Substitutions in a minibinder against exodeoxyribonuclease 7 small subunit

The target is the exodeoxyribonuclease 7 small subunit from Microbacteriaceae.

Target sequence: MVPVTTTPSDSPAASADSAPDVSSLSYEQARDELVRVVAELEQGGSTLERSLALWERGEALARRCEEWLMGARERLEAARRQVTAE

Starting binder: MSPELMLHYRFTRVAYAVALRLAEEFGLEEEVRRRFEDILRRMEEAESEREFIRAFYEALRIVRELMAKR

This is the structural model for those sequences.
């Protein structure tokens, strides 16, 4: 019997490529994933290739988290300026 | 240190480990060790978030440079 055909047109086998784009993540989602990435890398059991893939994902997550922190800081500074101006 | 900055610090320590693994291929371990120890000290002693994040991005640059050498 021929098995049910599933199309291989889904994402390539690289699991990091199948994850949601970092730009689409909320701050909490990015922070939580970064925690997991860091914990996995801290364990030290990964191959170099796996470690580099995790590191690349973690770099994007860390930049996303920093963008949120800077954006929140900018809004706080703008609010202070508006209060002072009044 | 805030929980968010602590997470970036932990990531920097992981970047250090990754950088050392990459540096082994090129005999650059001593240089990488010196650069990262300076970065970690600056992050630990930073008096502002700007100083902290600047050092953080320097660490990322080092790993990127090593990856580009491959």
């Amino acid at each position: 019997m021929v098995p049910v055909t599933t199309t291989p047109s889904d994402s390539p086998a690289a699991s990091a490529d199948s994850a949601p784009d970092v730009s689409s993540l909320s701050y909490e989602q990015a922070r939580d994933e970064l925690v997991r990435v860091v914990a996995e890398l801290e364990q030290g059991g990964s191959t170099l290739e796996r470690s580099l893939a995790l590191w690349e994902r973690g770099e994007a997550l860390a930049r996303r988290c920093e963008e949120w922190l800077m954006g929140a800081r900018e809004r706080l500074e703008a609010a202070r300026r508006q209060v002072t101006a009044e | 240190m805030s929980p968010e900055l602590m997470l970036h610090y932990r990531f920097t320590r992981v970047a250090y480990a990754v950088a050392l693994r990459l540096a082994e291929e090129f005999g650059l371990e001593e240089e990488v060790r010196r650069r990262f120890e300076d970065i970690l000290r600056r992050m630990e002693e930073a008096e502002s978030e700007r100083e902290f994040i600047r050092a953080f991005y320097e660490a990322l640059r080092i790993v990127r440079e090593l990856m580009a050498k491959r």

All structures and effects on binding here are computed, and none has been measured.

1. One would expect the mutant combining Glu4 to Asp, Leu22 to Ala and Tyr57 to Lys to bind more weakly than the starting design, which remains the current lead. Asp4 and Lys57 form salt bridges with target Arg31 and Glu66, respectively. However, Ala22 gives up most of leucine's contact with target Leu48 and Leu52, and the ring lying against target Arg63 and Glu66 is gone. Lost packing may outweigh the new charge pairs.

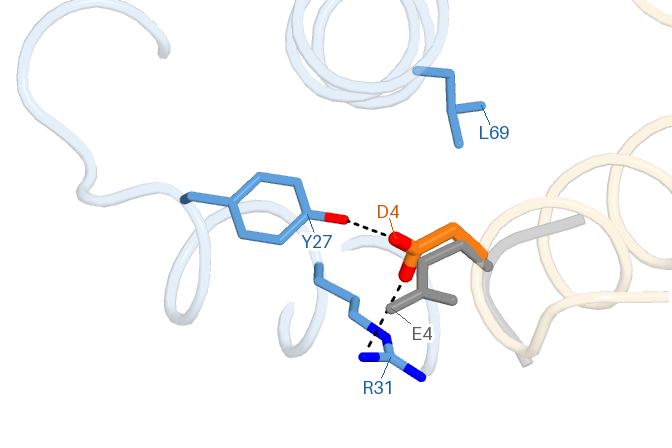
Glu4 to Asp, with the old side chain gray, the new one orange, and target Tyr27, Arg31 and Leu69 blue. Here and below, any dashes link polar atoms that lie close in one sampled model; the discussion ignores those that don't recur across predictions.

2. If Phe11 to Tyr is engineered into helix 1, the target is predicted to find the binder a looser partner. Either ring sits among target Leu34, Val38, Trp55, Gly58 and Glu59. Tyrosine adds hydrogen bonds to Trp55 and Glu59, but these probably fail to repay the cost of burying a hydroxyl.

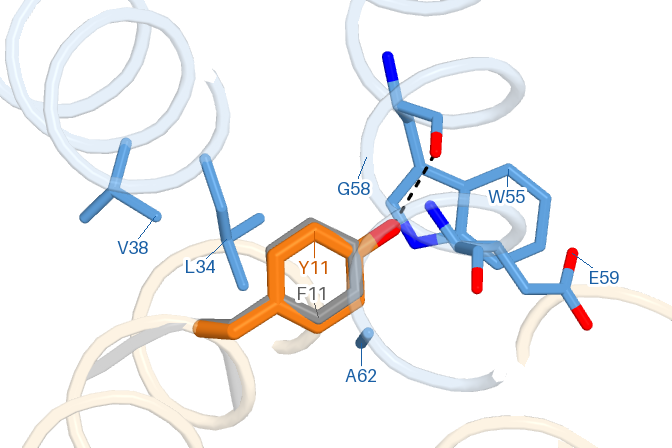
Phe11 to Tyr among target Leu34, Val38, Trp55 and Glu59.

3. For modelled binding, His8 to Tyr is of little consequence. This helix 1 position keeps its hydrogen bond to the backbone of target Ala62, adds one to that of Glu66, and rests against Ala62, Cys65 and Glu66. Extra contact need not bring extra affinity.

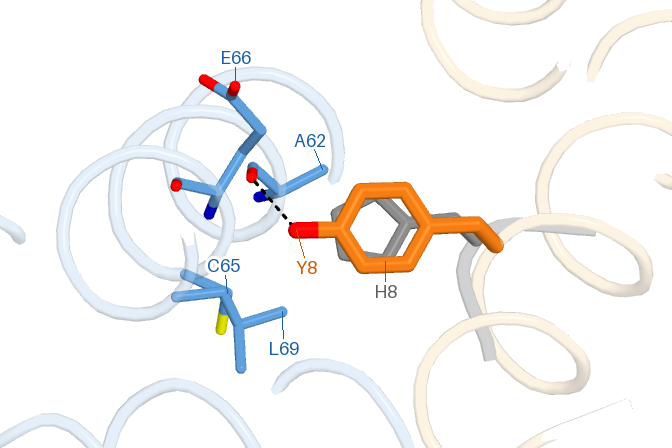
His8 to Tyr beside target Ala62, Cys65 and Glu66.

4. Leu22 to Phe is predicted to render the binder far less potent at binding. Leucine, on helix 1, meets target Leu48 and Leu52, whereas the mutant cannot be placed reliably on the target. The rigid ring may be too bulky for this patch.

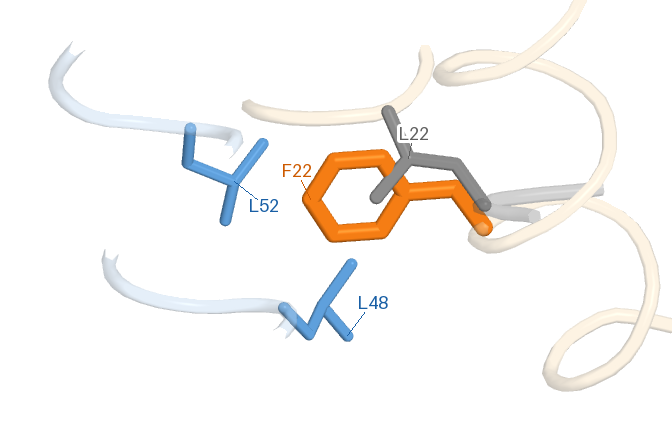
Leu22 to Phe with target Leu48 and Leu52.

5. Assuming the binder acquires Glu4 to Asp alone, the complex is expected to be about as stable as before. Both acids, early in helix 1, hydrogen-bond to target Tyr27 and touch Leu69. The first mutant's loss therefore probably involves its other substitutions.

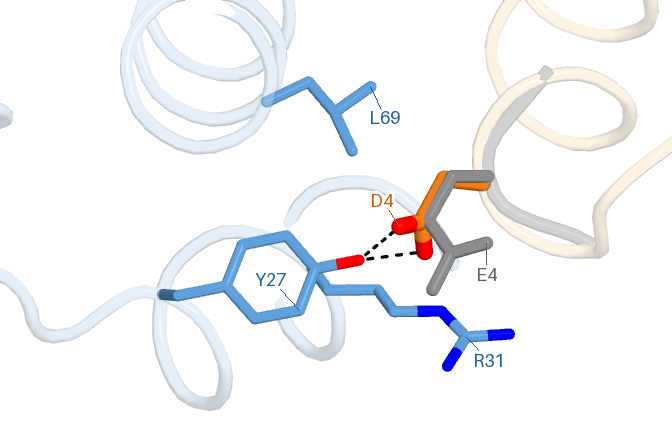
Glu4 to Asp near target Tyr27, Arg31 and Leu69.

6. Once His8 to Leu is made, the predicted interaction is essentially preserved. Leucine trades the hydrogen bond to the backbone of target Ala62 for nonpolar contact with that residue, which binder Phe11 now reaches too. The hydrogen bond appears dispensable.

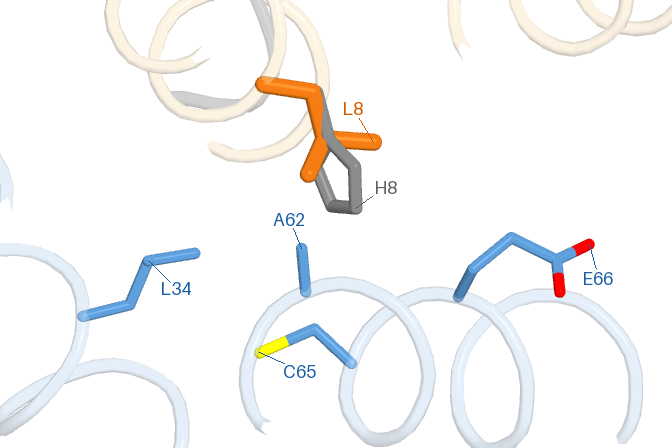
His8 to Leu near target Leu34, Ala62 and Cys65.

7. One would expect the Glu49 to Asp mutant to bind more tightly than the current lead. Glutamate, on helix 3, forms a salt bridge with target Arg73, while the shorter aspartate only grazes it in this model, so the contacts do not explain the gain. This mutant becomes the current lead.

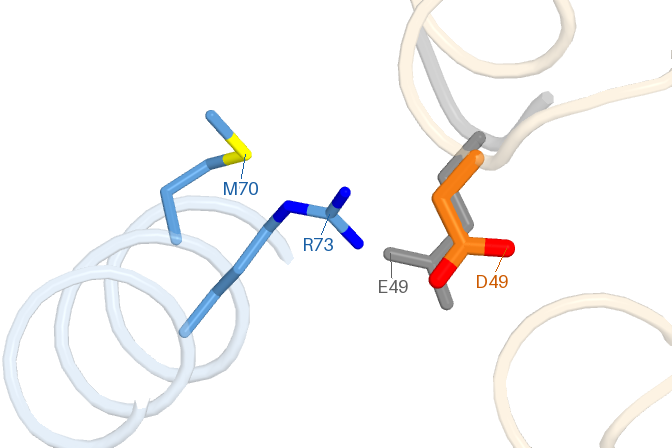
Glu49 to Asp with target Met70 and Arg73.

8. With Glu4 to Arg, Val14 to Thr and Ile53 to Phe engineered in, the binder is predicted to be a tighter partner. Arg4 only brushes target Leu69, where glutamate rested, and Arg73. On helix 1, Thr14 meets target Val38 and Leu41 in place of Leu41 and Glu42, and binder Ala15 gains contact with target Trp55. On helix 3, Phe53 lies against target Glu66 as isoleucine did. No substitution can be credited alone, and all three enter the current lead.

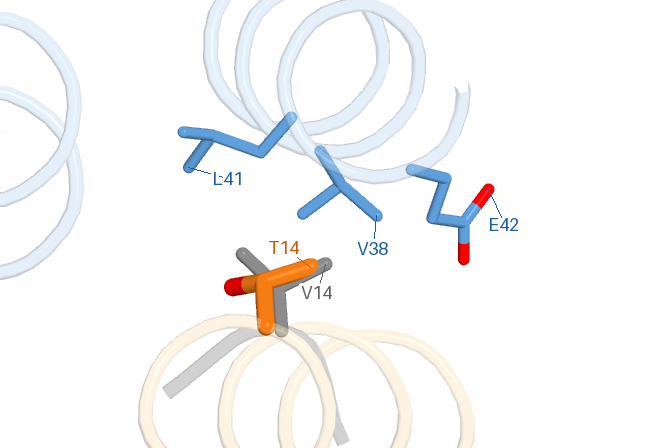
Val14 to Thr beside target Val38, Leu41 and Glu42.

9. For computed binding, the combination of Arg21 to Leu, Asp49 to Tyr and Val63 to Trp is very harmful. In the current lead, Arg21 hydrogen-bonds to target Ser51 and the Ser46 backbone, Asp49 is now modelled pairing with target Arg73, and Val63 touches target Trp55. The mutant has no dependable placement, so lost polar contacts and crowding at Trp55 are only possible causes.

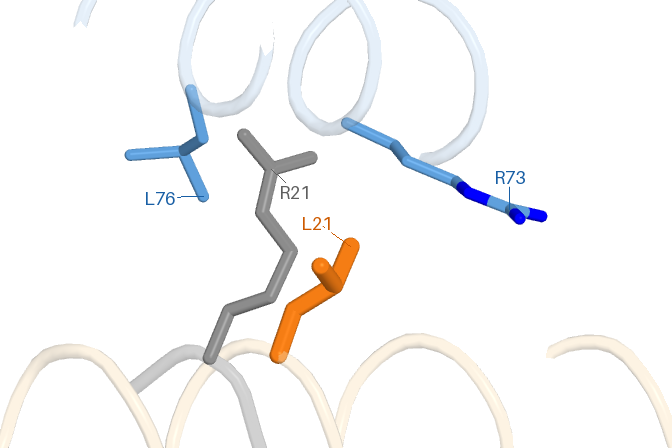
Arg21 to Leu, with the old binder overlaid on the new pose, and target Arg73 and Leu76.

10. Together, Arg4 to Asp, Thr14 to Ser and Asp49 to Glu are predicted to make binding less potent. Asp4 hydrogen-bonds to target Tyr27, and Glu49 keeps the bridge to target Arg73. Ser14, lacking threonine's methyl, loses target Val38, and binder Ala15 loses target Trp55. Thinner packing may contribute, as may undoing the favorable substitution at position 49.

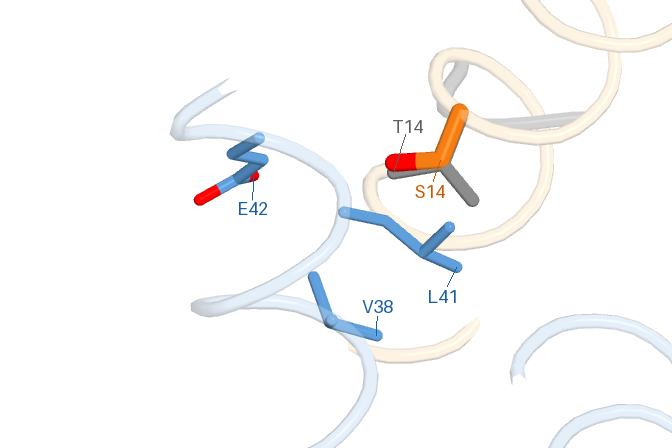
Thr14 to Ser beside target Val38, Leu41 and Glu42.

11. Assuming the binder acquires Ala15 to Ser, the complex is expected to be more stable. Serine keeps this helix 1 position against target Trp55 and adds a hydrogen bond to it. The gain plausibly comes from a hydroxyl that finds a partner while adding little bulk. Ser15 joins the current lead.

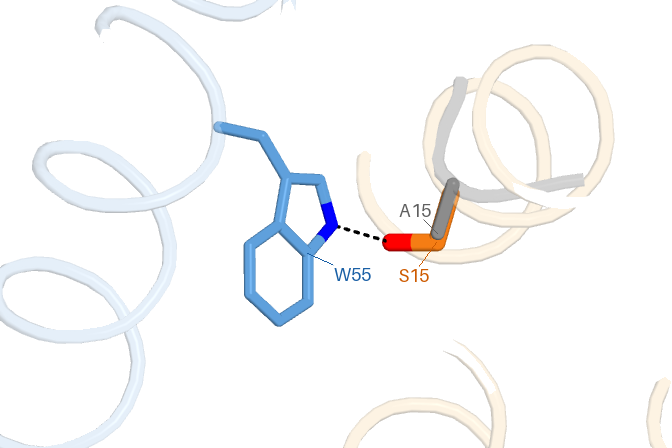
Ala15 to Ser beside target Trp55.

12. Once Leu60 to Asn is made, the modelled interaction holds at about the same strength. Both side chains reach from helix 3 to target Trp55 and Glu59. This partly polar site seems to accept an amide of roughly leucine's size.

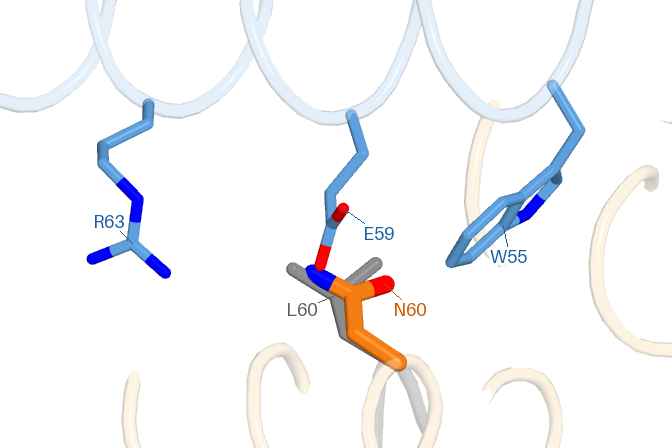
Leu60 to Asn near target Trp55, Glu59 and Arg63.

13. One would expect the Tyr57 to Asp mutant to bind about as tightly as the current lead. Tyrosine, on helix 3, lies along target Arg63 and Glu66 and hydrogen-bonds to the latter. Aspartate instead forms a salt bridge with Arg63, which may offset the lost ring.

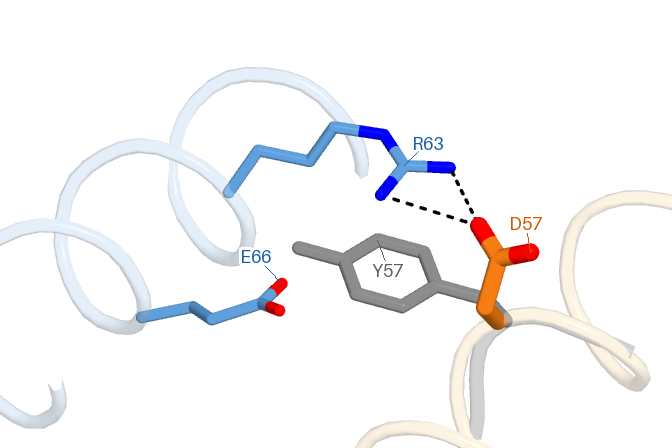
Tyr57 to Asp with target Arg63 and Glu66.

14. If Val18 to Ile is engineered into helix 1, the target is predicted to find the binder much the same partner. Valine only skims target Leu41, Leu52 and Trp55, while the larger isoleucine settles against Leu41, Ser51 and Trp55. Binder Ser15 loses its packing against that tryptophan, so the changes may cancel.

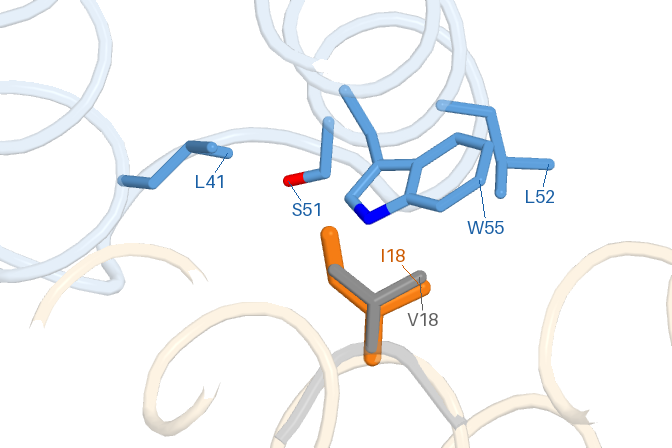
Val18 to Ile among target Leu41, Ser51, Leu52 and Trp55.

15. For predicted binding, combining His8 to Leu, Tyr57 to Asp and Leu60 to Asn makes little difference, as each did alone. Leu8 touches target Ala62 without histidine's hydrogen bond, and Asn60 retains leucine's contacts. Asp57 now sits near the like charge of target Glu66 with no bridge to Arg63, suggesting that tolerance here does not depend on that bridge.

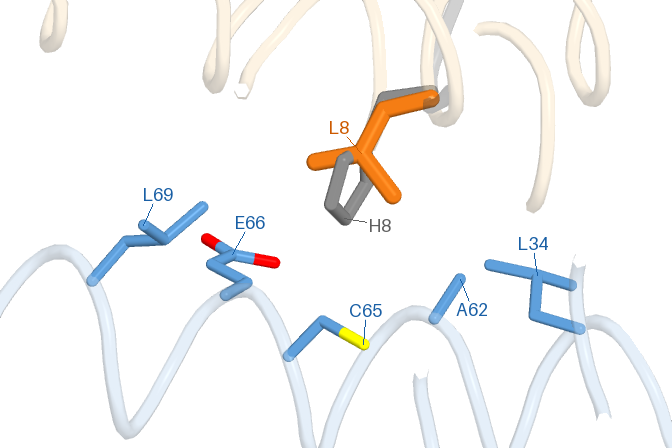
His8 to Leu near target Ala62, Cys65 and Glu66.

16. Tyr57 to Trp is expected to leave the binder about equally potent at binding. Tryptophan keeps the contacts with target Arg63 and Glu66, including the hydrogen bond, and extends to Glu59. More aromatic surface apparently earns little on this charged patch.

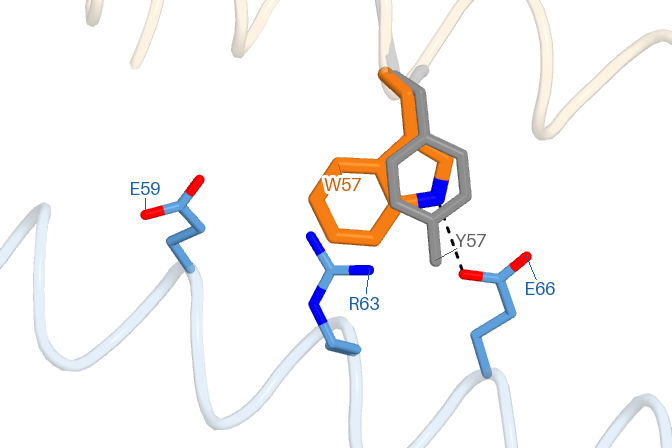
Tyr57 to Trp with target Glu59, Arg63 and Glu66.

17. Assuming the binder acquires Met67 to Lys, the complex is predicted to be about as stable as before. Methionine, late in helix 3, touches target Leu52, Trp55 and Glu56. Lysine keeps the first two, presumably through its hydrocarbon stem, and forms a salt bridge with Glu56 in a seemingly even trade.

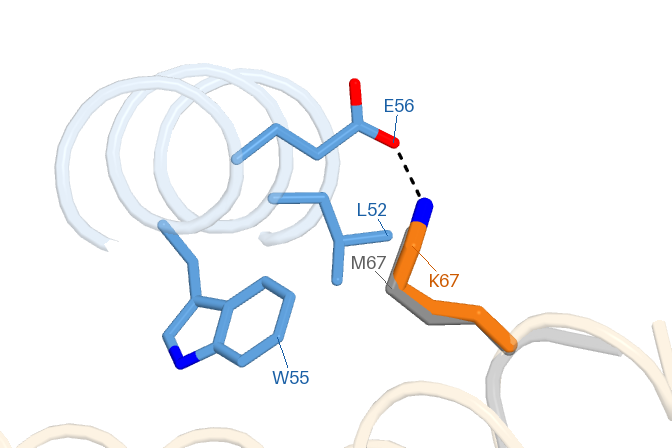
Met67 to Lys beside target Leu52, Trp55 and Glu56.

18. Once Asp49 to Gly is made, the computed interaction is largely preserved. Aspartate touches target Met70 and pairs with Arg73, whereas glycine makes no lasting contact. The earlier gain here may thus owe more to removing glutamate than to any bond aspartate makes.

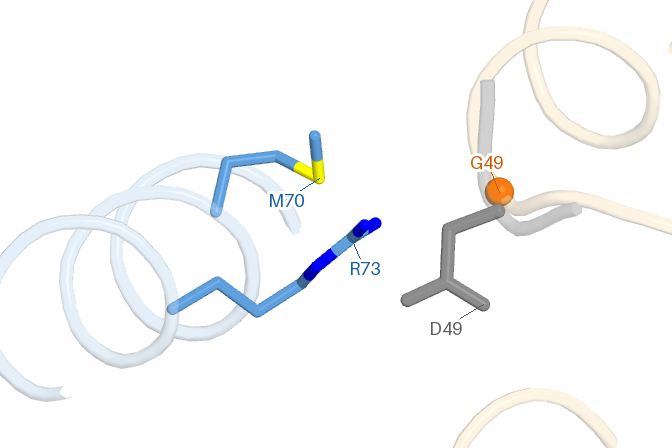
Asp49 to Gly with target Met70 and Arg73.

The best design overall is mutant 11, predicted to bind far better than the start. It carries Glu4 to Arg, Val14 to Thr, Ala15 to Ser, Glu49 to Asp and Ile53 to Phe.

Final binder: MSPRLMLHYRFTRTSYAVALRLAEEFGLEEEVRRRFEDILRRMEEAESDREFFRAFYEALRIVRELMAKR

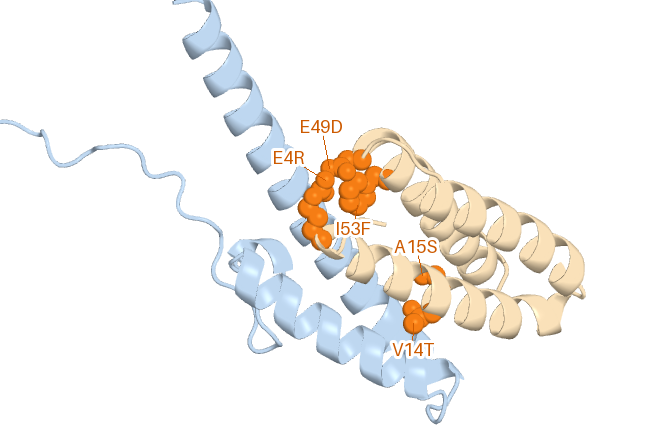
The final complex, with the target pale blue, the binder pale orange, and side chains that differ from the start as orange spheres.

The predictions favor a binder whose helix 1 covers the target's nonpolar face, with Phe11 among target Leu34, Val38 and Trp55, Leu22 against target Leu48 and Leu52, and a small hydrogen-bonding serine at 15 beside target Trp55. Binder Arg10 pairs with target Glu42, and binder Arg21 bonds to target Ser46 and Ser51, though neither is tested alone. Arg4, Thr14 and Phe53 are favored as a set.

On helix 3, the predictions prefer aspartate to glutamate at 49, with glycine doing about as well as aspartate. Positions 57, 60 and 67, like 8 on helix 1, tolerate quite different side chains. The substitutions to avoid are tyrosine at 11 and, above all, phenylalanine at 22. Alanine at 22, serine at 14, leucine at 21, tyrosine at 49, lysine at 57 and tryptophan at 63 warrant caution, although they appear only in combinations.